A histidine sits at the end of a helix in the McjB C-terminal domain-containing protein from Novosphingobium, named for processing microcin J25. Around it lie alanines, leucines and arginines, and this surface is the site for a nanobody.

Target: MALLSRSNADFEPLERHYKTGLLVQSAGIEVPQTCGENNDGVHEVAPVSGNWRQALAFGAAFLKSRRDLKRRTARELLDRRPESLALPTKSVLPREVAARINGTIAQAALIFGTFDRCLPKALALSRLVLAHGYQPTIVFGVTGRPFSAHCWTRVGNVLLAESESRIRNYTPILAT

Starting binder: EVQLVESGGGLVQAGGSLRLSCVASGITFSDSIRAWYRQPPGNERDWVATIWDGVTYYADSVKGRFTVSRDNAKNTLYLQMNSLEPEDTATYYCWDALGNIWGQGTLVTVSS

Modelled complex:
């Protein structure tokens, strides 16, 4: 498990969005005030068998999000998500649904490879979660030296396609 | 502007079938998320089924009994409802994610 030590790669498109106020760049740049989000109480759910057709749709959405982030800011894409509207979506994700979604992502990885680009992954996962009738939240977090930025997706207190240990050292700075 | 109009609701005996239609007018989006929701009497609107880029998603309560489909040429979303139960009684709404618009709803009543 190799991560880039100064990982613009995890947040590669997010550097382009610095001027939008979503993130500060590494190494002594002003850090936004905390957003009230914390990692307490969030948990992961082990995957079970997912759905191969949904896995293909997720992978395609990931690739589309990567392409879109070359032309648009993260803020533009986040603001245009349907889940940013007041929709009658559920905010509590049953364990069995979370397990199937996680299985679908694991199945997609067999075809599309590991989803190491966290923002395109989060954007695609938001669409998959919405397609299941639930309300996703994308959380952005940072850690110290070396500077690293990461984002992940939760529904309520359930992490999707993400481990508790991986986010433990990140300080949430935005949840949207 | 996109407008959505549901039809096909009515009274049906338990075990019966109905097919709902939702015709969209205005802008058509083949890659939009489109969904069916339902609101049982005295309850909140609840998700039923979604179609996104040709792929379908179902609430556990309707999986195996309901089928969502879309005819892009007619800009129409369908919900085939089989093996209906009294618990399926609700006003059914269609929704388009890109326009964030709802139809007026069509009432389905399943008698025992």
């Amino acid at each position: 498990m190799a991560l880039l030590s100064r990982s613009n790669a995890d947040f590669e498109p997010l550097e382009r969005h610095y001027k939008t106020g979503l993130l500060v760049q590494s190494a002594g740049i002003e850090v936004p005030q905390t957003c009230g989000e914390n990692n307490d109480g969030v948990h992961e759910v082990a995957p079970v068998s997912g759905n191969w057709r949904q896995a293909l749709a997720f992978g395609a959405a990931f690739l589309k999000s990567r392409r879109d982030l070359k032309r648009r800011t993260a803020r533009e894409l986040l603001d245009r998500r349907p889940e940013s509207l007041a929709l009658p979506t559920k905010s509590v994700l049953p364990r069995e649904v979370a397990a199937r979604i996680n299985g679908t992502i694991a199945q997609a990885a067999l075809i599309f490879g590991t989803f190491d680009r966290c923002l395109p992954k989060a954007l695609a996962l938001s669409r998959l979660v919405l397609a299941h009738g639930y309300q996703p939240t994308i959380v952005f977090g940072v850690t110290g030296r070396p500077f690293s930025a990461h984002c992940w997706t939760r529904v309520g207190n359930v992490l999707l396609a993400e481990s508790e240990s991986r986010i433990r050292n990140y300080t949430p700075i935005l949840a949207t | 502007e996109v407008q959505l109009v549901e039809s096909g609701g009515g009274l049906v005996q338990a075990g019966g079938s109905l097919r709902l239609s939702c015709v969209a007018s205005g802008i058509t989006f083949s890659d939009s998320i489109r969904a069916w929701y339902r609101q049982p009497p005295g309850n909140e609107r609840d998700w039923v089924a979604t179609i996104w880029d040709g792929v379908t998603y179902y609430a556990d309560s309707v999986k195996g009994r309901f089928t969502v489909s879309r005819d892009n040429a007619k800009n129409t979303l369908y919900l085939q409802m089989n093996s209906l139960e009294p618990e399926d009684t609700a006003t059914y709404y269609c929704w388009d994610a890109l326009g964030n618009i709802w139809g007026q709803g069509t009432l389905v009543t399943v008698s025992s």

Numbering runs sequentially along each chain, without an antibody scheme. All structures and changes in binding here are predicted; none is measured.

The binder's CDR2 lies against the helices carrying target Q54 and H132, while CDR3 and the framework meet the stretch from target P82 to K90. Each candidate is compared with the reference, the best design so far.

## Position 50

What happens if the binder goes from T to I at position 50, in CDR2?

Result: it underperforms badly in silico, with no reliable pose. T50 rests on target A131 and hydrogen-bonds to its backbone. Isoleucine is bulkier and has no hydroxyl, which probably explains the loss.

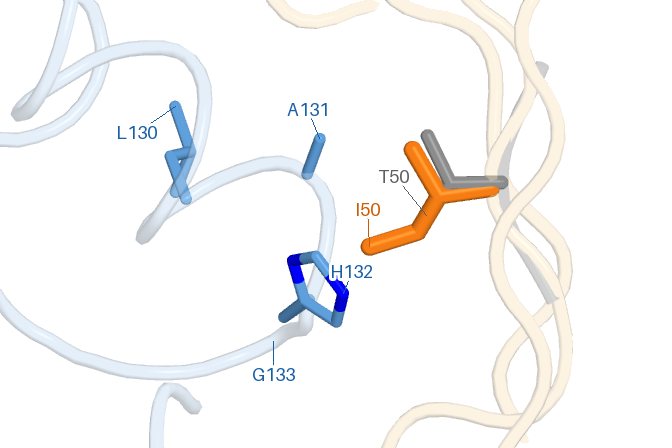
T to I at position 50, overlaid on the reference pose near target A131 and H132, with the old side chain gray, the new orange and the target blue. The close-ups each come from a single predicted structure, whose polar contacts are dashed; the discussion ignores those that don't recur across predictions.

## Position 57

How does Y to L at position 57, also in CDR2, fare?

Result: the modelled interaction gets much weaker. Y57 lies against target Q54, L128, A131 and H132. Leucine keeps all but L128, and binder W52 gains contacts, but a branched chain seems a poor substitute for a flat ring.

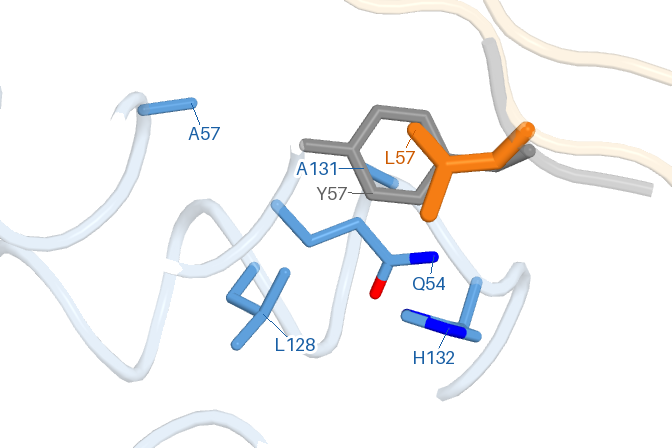
Y to L at position 57, beside target Q54, L128, A131 and H132.

## Positions 54 and 55

What about two CDR2 changes together, G to E at position 54 and V to T at position 55?

Result: the pair comes out far behind in the prediction, and its placement is uncertain. Binder G54 only grazes target R53, while V55 nestles against target R53 and Q54. This candidate alone cannot separate the two effects.

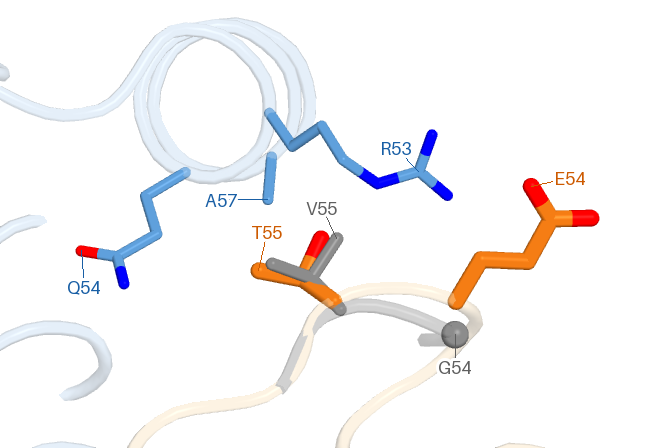
G to E at position 54 and V to T at position 55, overlaid on the reference pose near target R53 and Q54.

## Position 55

And V to L at position 55?

Result: it ranks far worse, without a dependable pose. Leucine is still hydrophobic but is longer and branches farther out, so valine's fit against target R53 and Q54 may depend on shape.

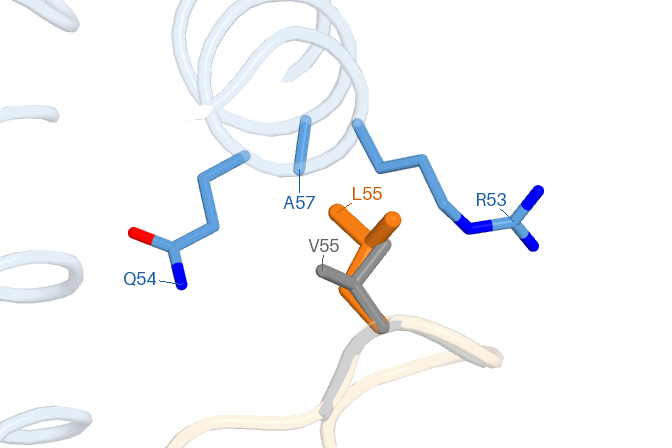
V to L at position 55, overlaid on the reference pose near target R53 and Q54.

## Position 100

What follows from N to S at position 100, in CDR3?

Result: the modelled interaction weakens sharply, and no trustworthy pose emerges. Binder N100 leans on target L85. Serine may be too short to do so, though one contact hardly explains so large a drop.

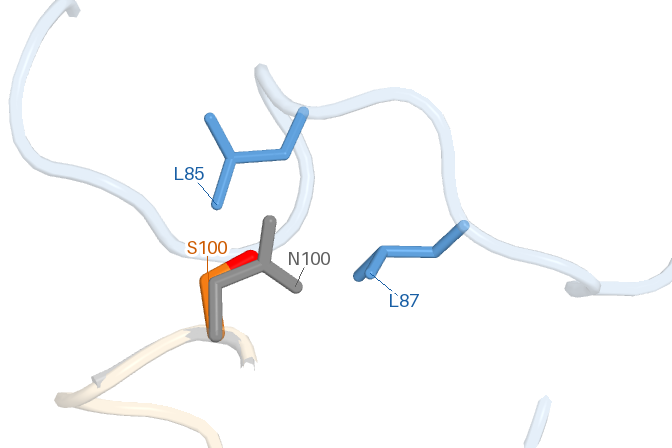
N to S at position 100, overlaid on the reference pose near target L85 and L87.

## Position 55 again

What does V to T at position 55 do alone?

Result: it falls far behind in the prediction, again with uncertain placement, so this change suffices to account for the earlier pair. Threonine resembles valine with a hydroxyl replacing one methyl. The contact with target R53 and Q54 apparently needs both compactness and a nonpolar surface.

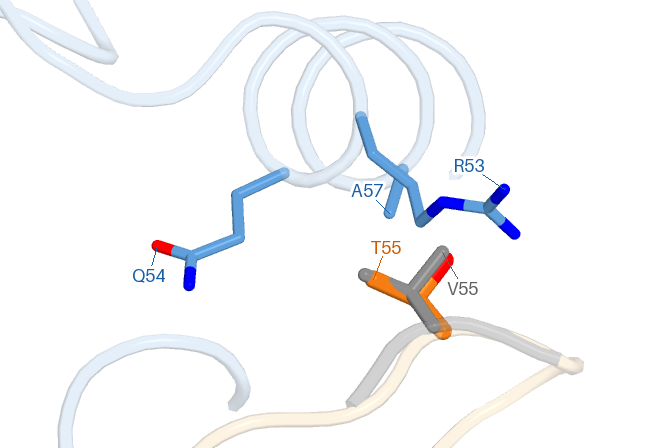
V to T at position 55, near target R53, Q54 and A57.

## Position 33

How does CDR1 respond to I to P at position 33?

Result: the candidate underperforms in silico. I33 brushes target R127 and L130, whereas proline makes no lasting contact. Binder D53 gains a salt bridge to target R127, but binder W52 loses target A61 and binder Y57 loses target L128. Proline's constrained backbone may shift the neighbouring loop.

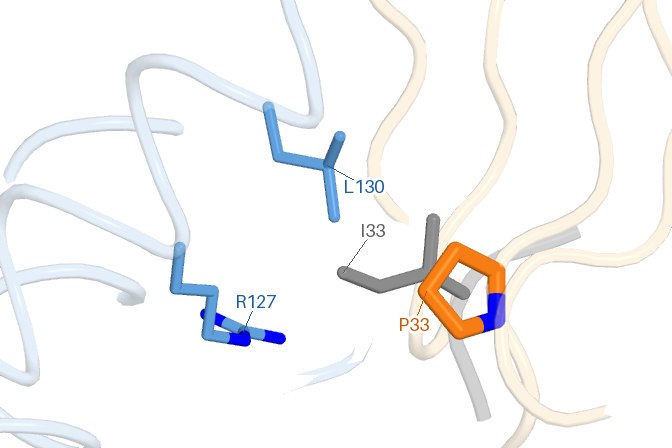
I to P at position 33, near target R127 and L130.

## Position 97

What comes of A to S at position 97, in CDR3?

Result: it comes out ahead in the prediction and becomes the reference. Alanine sits against target P82, while serine only skims target L85. Elsewhere, binder I33 reaches target P82 and binder D53 forms a salt bridge with target R127, as other contacts fade. The gain may reflect this resettling, since serine's own contacts do not explain it.

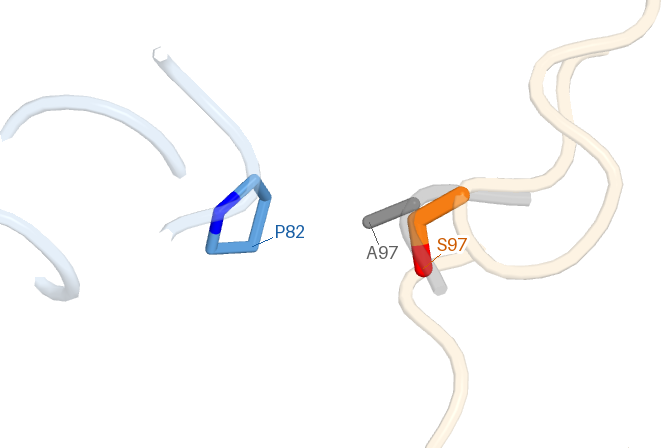
A to S at position 97, near target P82.

## Position 56

How does T to R at position 56, in CDR2, compare?

Result: it ranks worse. T56 makes a backbone hydrogen bond with target Q54, which the arginine variant scarcely touches. The salt bridge from binder D53 to target R127 also disappears. Extra positive charge may be unwelcome on this arginine-rich surface.

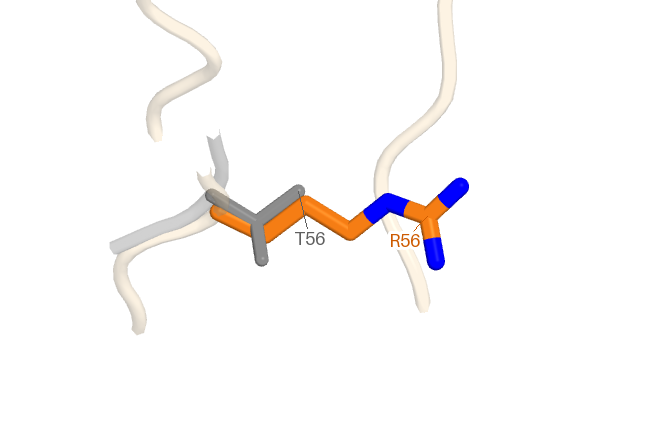
T to R at position 56, with no target residue close enough to draw.

## Position 57 again

What is the effect of Y to F at position 57?

Result: the modelled interaction gets stronger, and F57 joins S97 in the reference. Phenylalanine keeps target Q54, A131 and H132 and recovers L128, which tyrosine no longer reaches in the S97 design. Dropping the hydroxyl plausibly lets the ring settle into this partly hydrophobic patch.

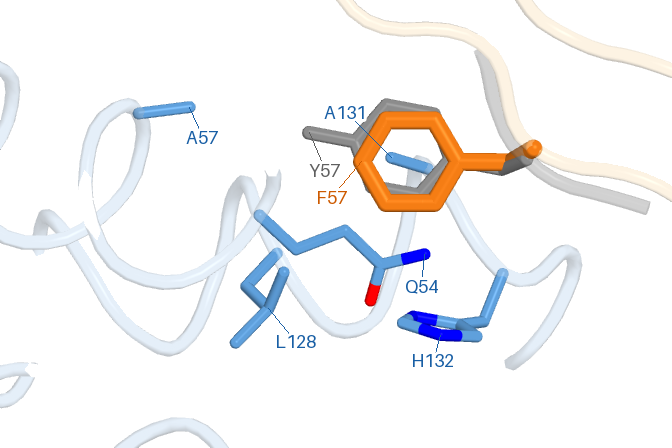
Y to F at position 57, among target Q54, L128, A131 and H132.

## Positions 53 and 98

What about D to L at position 53, in CDR2, with L to D at position 98, in CDR3?

Result: the pair outperforms the reference in silico, and both changes are carried forward. Neither old residue holds a stable contact in the outgoing reference. L53 now meets target A57, a natural nonpolar partner, while D98 stays unengaged. Framework Y37 and R45 regain target P88. Neither change can be credited separately.

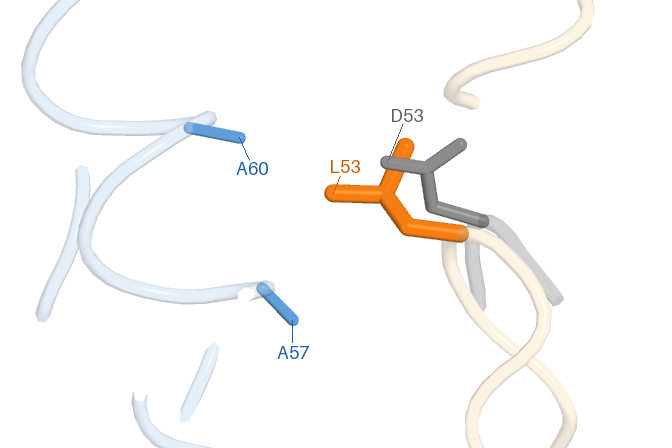
D to L at position 53, near target A57 and A60.

## Position 33 again

Does I to L at position 33 matter?

Result: it ranks about level, so isoleucine stays. I33 now contacts target R127 and L130; leucine keeps L130 and trades R127 for A131. Either branched hydrocarbon seems to serve.

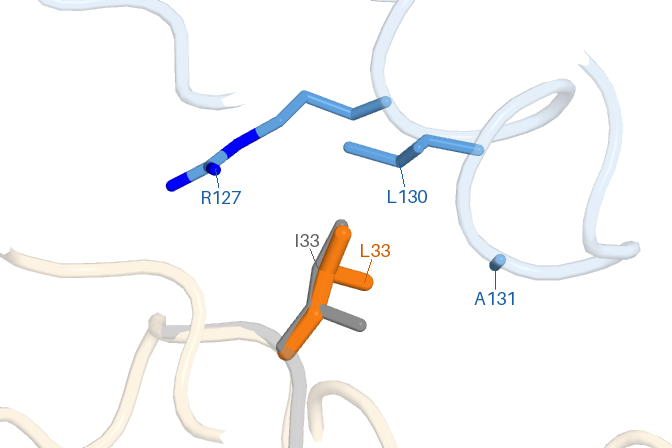
I to L at position 33, beside target R127, L130 and A131.

## Position 95

What happens with W to F at position 95, in CDR3?

Result: the modelled interaction is essentially unchanged, and tryptophan remains. W95 spans target P82, L87 and L130, while the smaller ring misses L130. New contacts, including a salt bridge from binder D98 to target R127, may compensate.

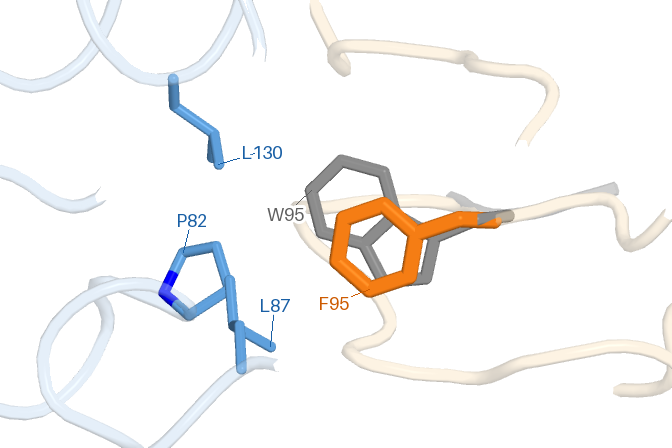
W to F at position 95, beside target P82, L87 and L130.

## Positions 53 and 97

How do L to W at position 53 and S to I at position 97 fare together?

Result: they draw even in the prediction and are not kept. W53 extends beyond target A57 to A60 and K64. I97 keeps the contact with target P82 that S97 makes in this reference, but loses its hydrogen bond to target R127. Gains and losses may cancel.

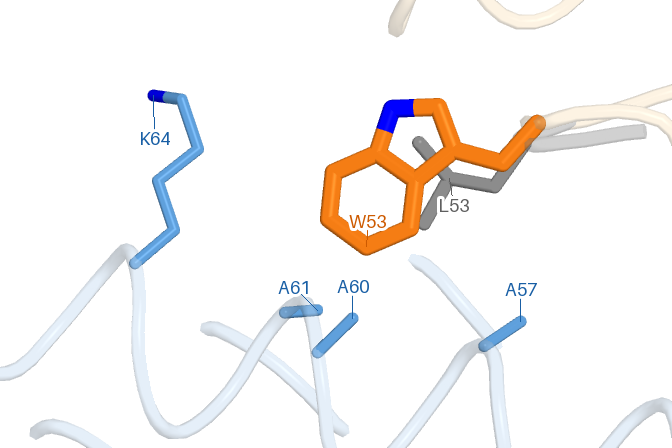
L to W at position 53, near target A57, A60, A61 and K64.

## Position 31

What does D to Q at position 31, in CDR1, do?

Result: it performs much the same in silico, so aspartate stays. D31 forms a salt bridge with target K64 and a backbone hydrogen bond with target R127. Neutral glutamine only brushes both, suggesting these links add little, perhaps because water competes for them.

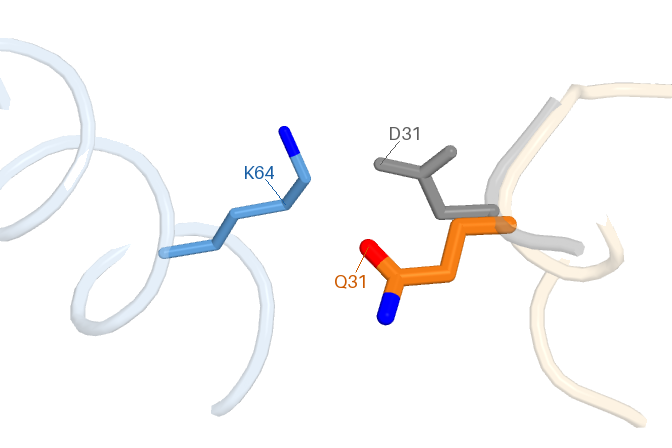
D to Q at position 31, near target K64.

## Position 52

And W to M at position 52, in CDR2?

Result: the candidate comes out behind in the prediction. W52 touches target A57, A61, R127 and L128, bridging two helices. Methionine reaches only target R127 and A131, and probably lacks the breadth to fill that space.

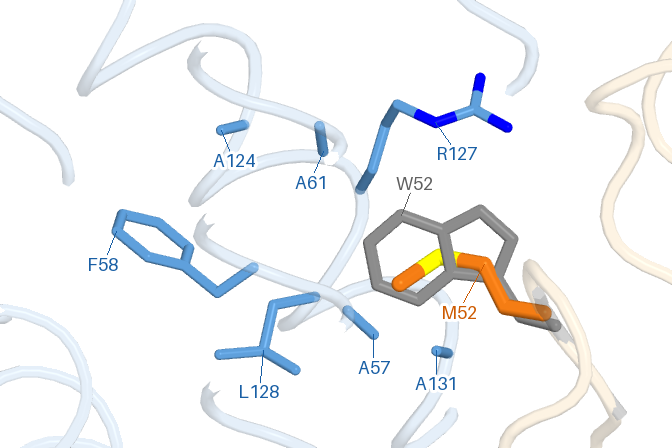
W to M at position 52, among target A57, A61, R127, L128 and A131.

## A further change at position 57

Where does F to W at position 57 land?

Result: it ranks about the same, and phenylalanine is retained. Tryptophan keeps the same target partners and adds a hydrogen bond to target H132, with no evident benefit. An aromatic ring seems to be the main requirement.

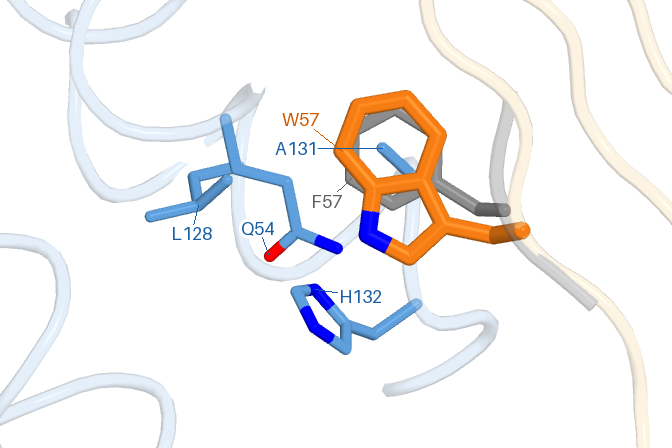
F to W at position 57, beside target Q54, L128, A131 and H132.

## What the target wants

The best design carries A to S at position 97, Y to F at position 57, D to L at position 53 and L to D at position 98. It ranks far better than the start, with a confidently predicted interface.

Final binder: EVQLVESGGGLVQAGGSLRLSCVASGITFSDSIRAWYRQPPGNERDWVATIWLGVTFYADSVKGRFTVSRDNAKNTLYLQMNSLEPEDTATYYCWDSDGNIWGQGTLVTVSS

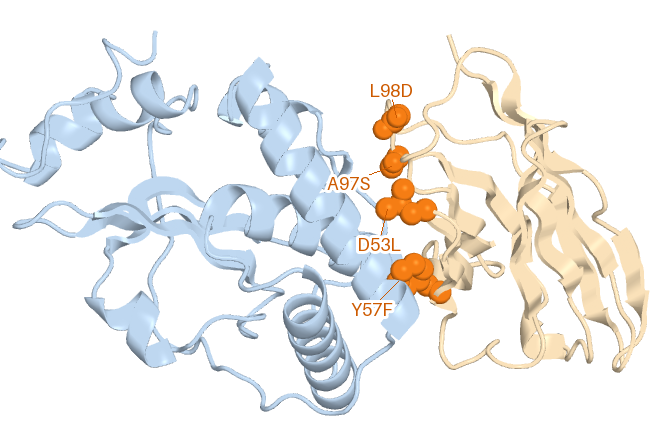
The final complex, with the target pale blue, the binder pale orange and the changed side chains as orange spheres.

The predictions favor a closely fitted CDR2: threonine at 50 bonding to the backbone of target A131, tryptophan at 52 between the helices, valine at 55 against target R53 and Q54, and an aromatic at 57 beside target H132, with phenylalanine ahead of tyrosine. Leucine at 53 is favored in company with aspartate at 98.

In CDR3, they favor serine over alanine at 97, asparagine at 100 against target L85, and either tested aromatic at 95. Position 33 accepts isoleucine or leucine, and the charge at 31 appears dispensable.

The predictions disfavor isoleucine at 50, methionine at 52, leucine or threonine at 55, arginine at 56, leucine at 57, proline at 33 and serine at 100.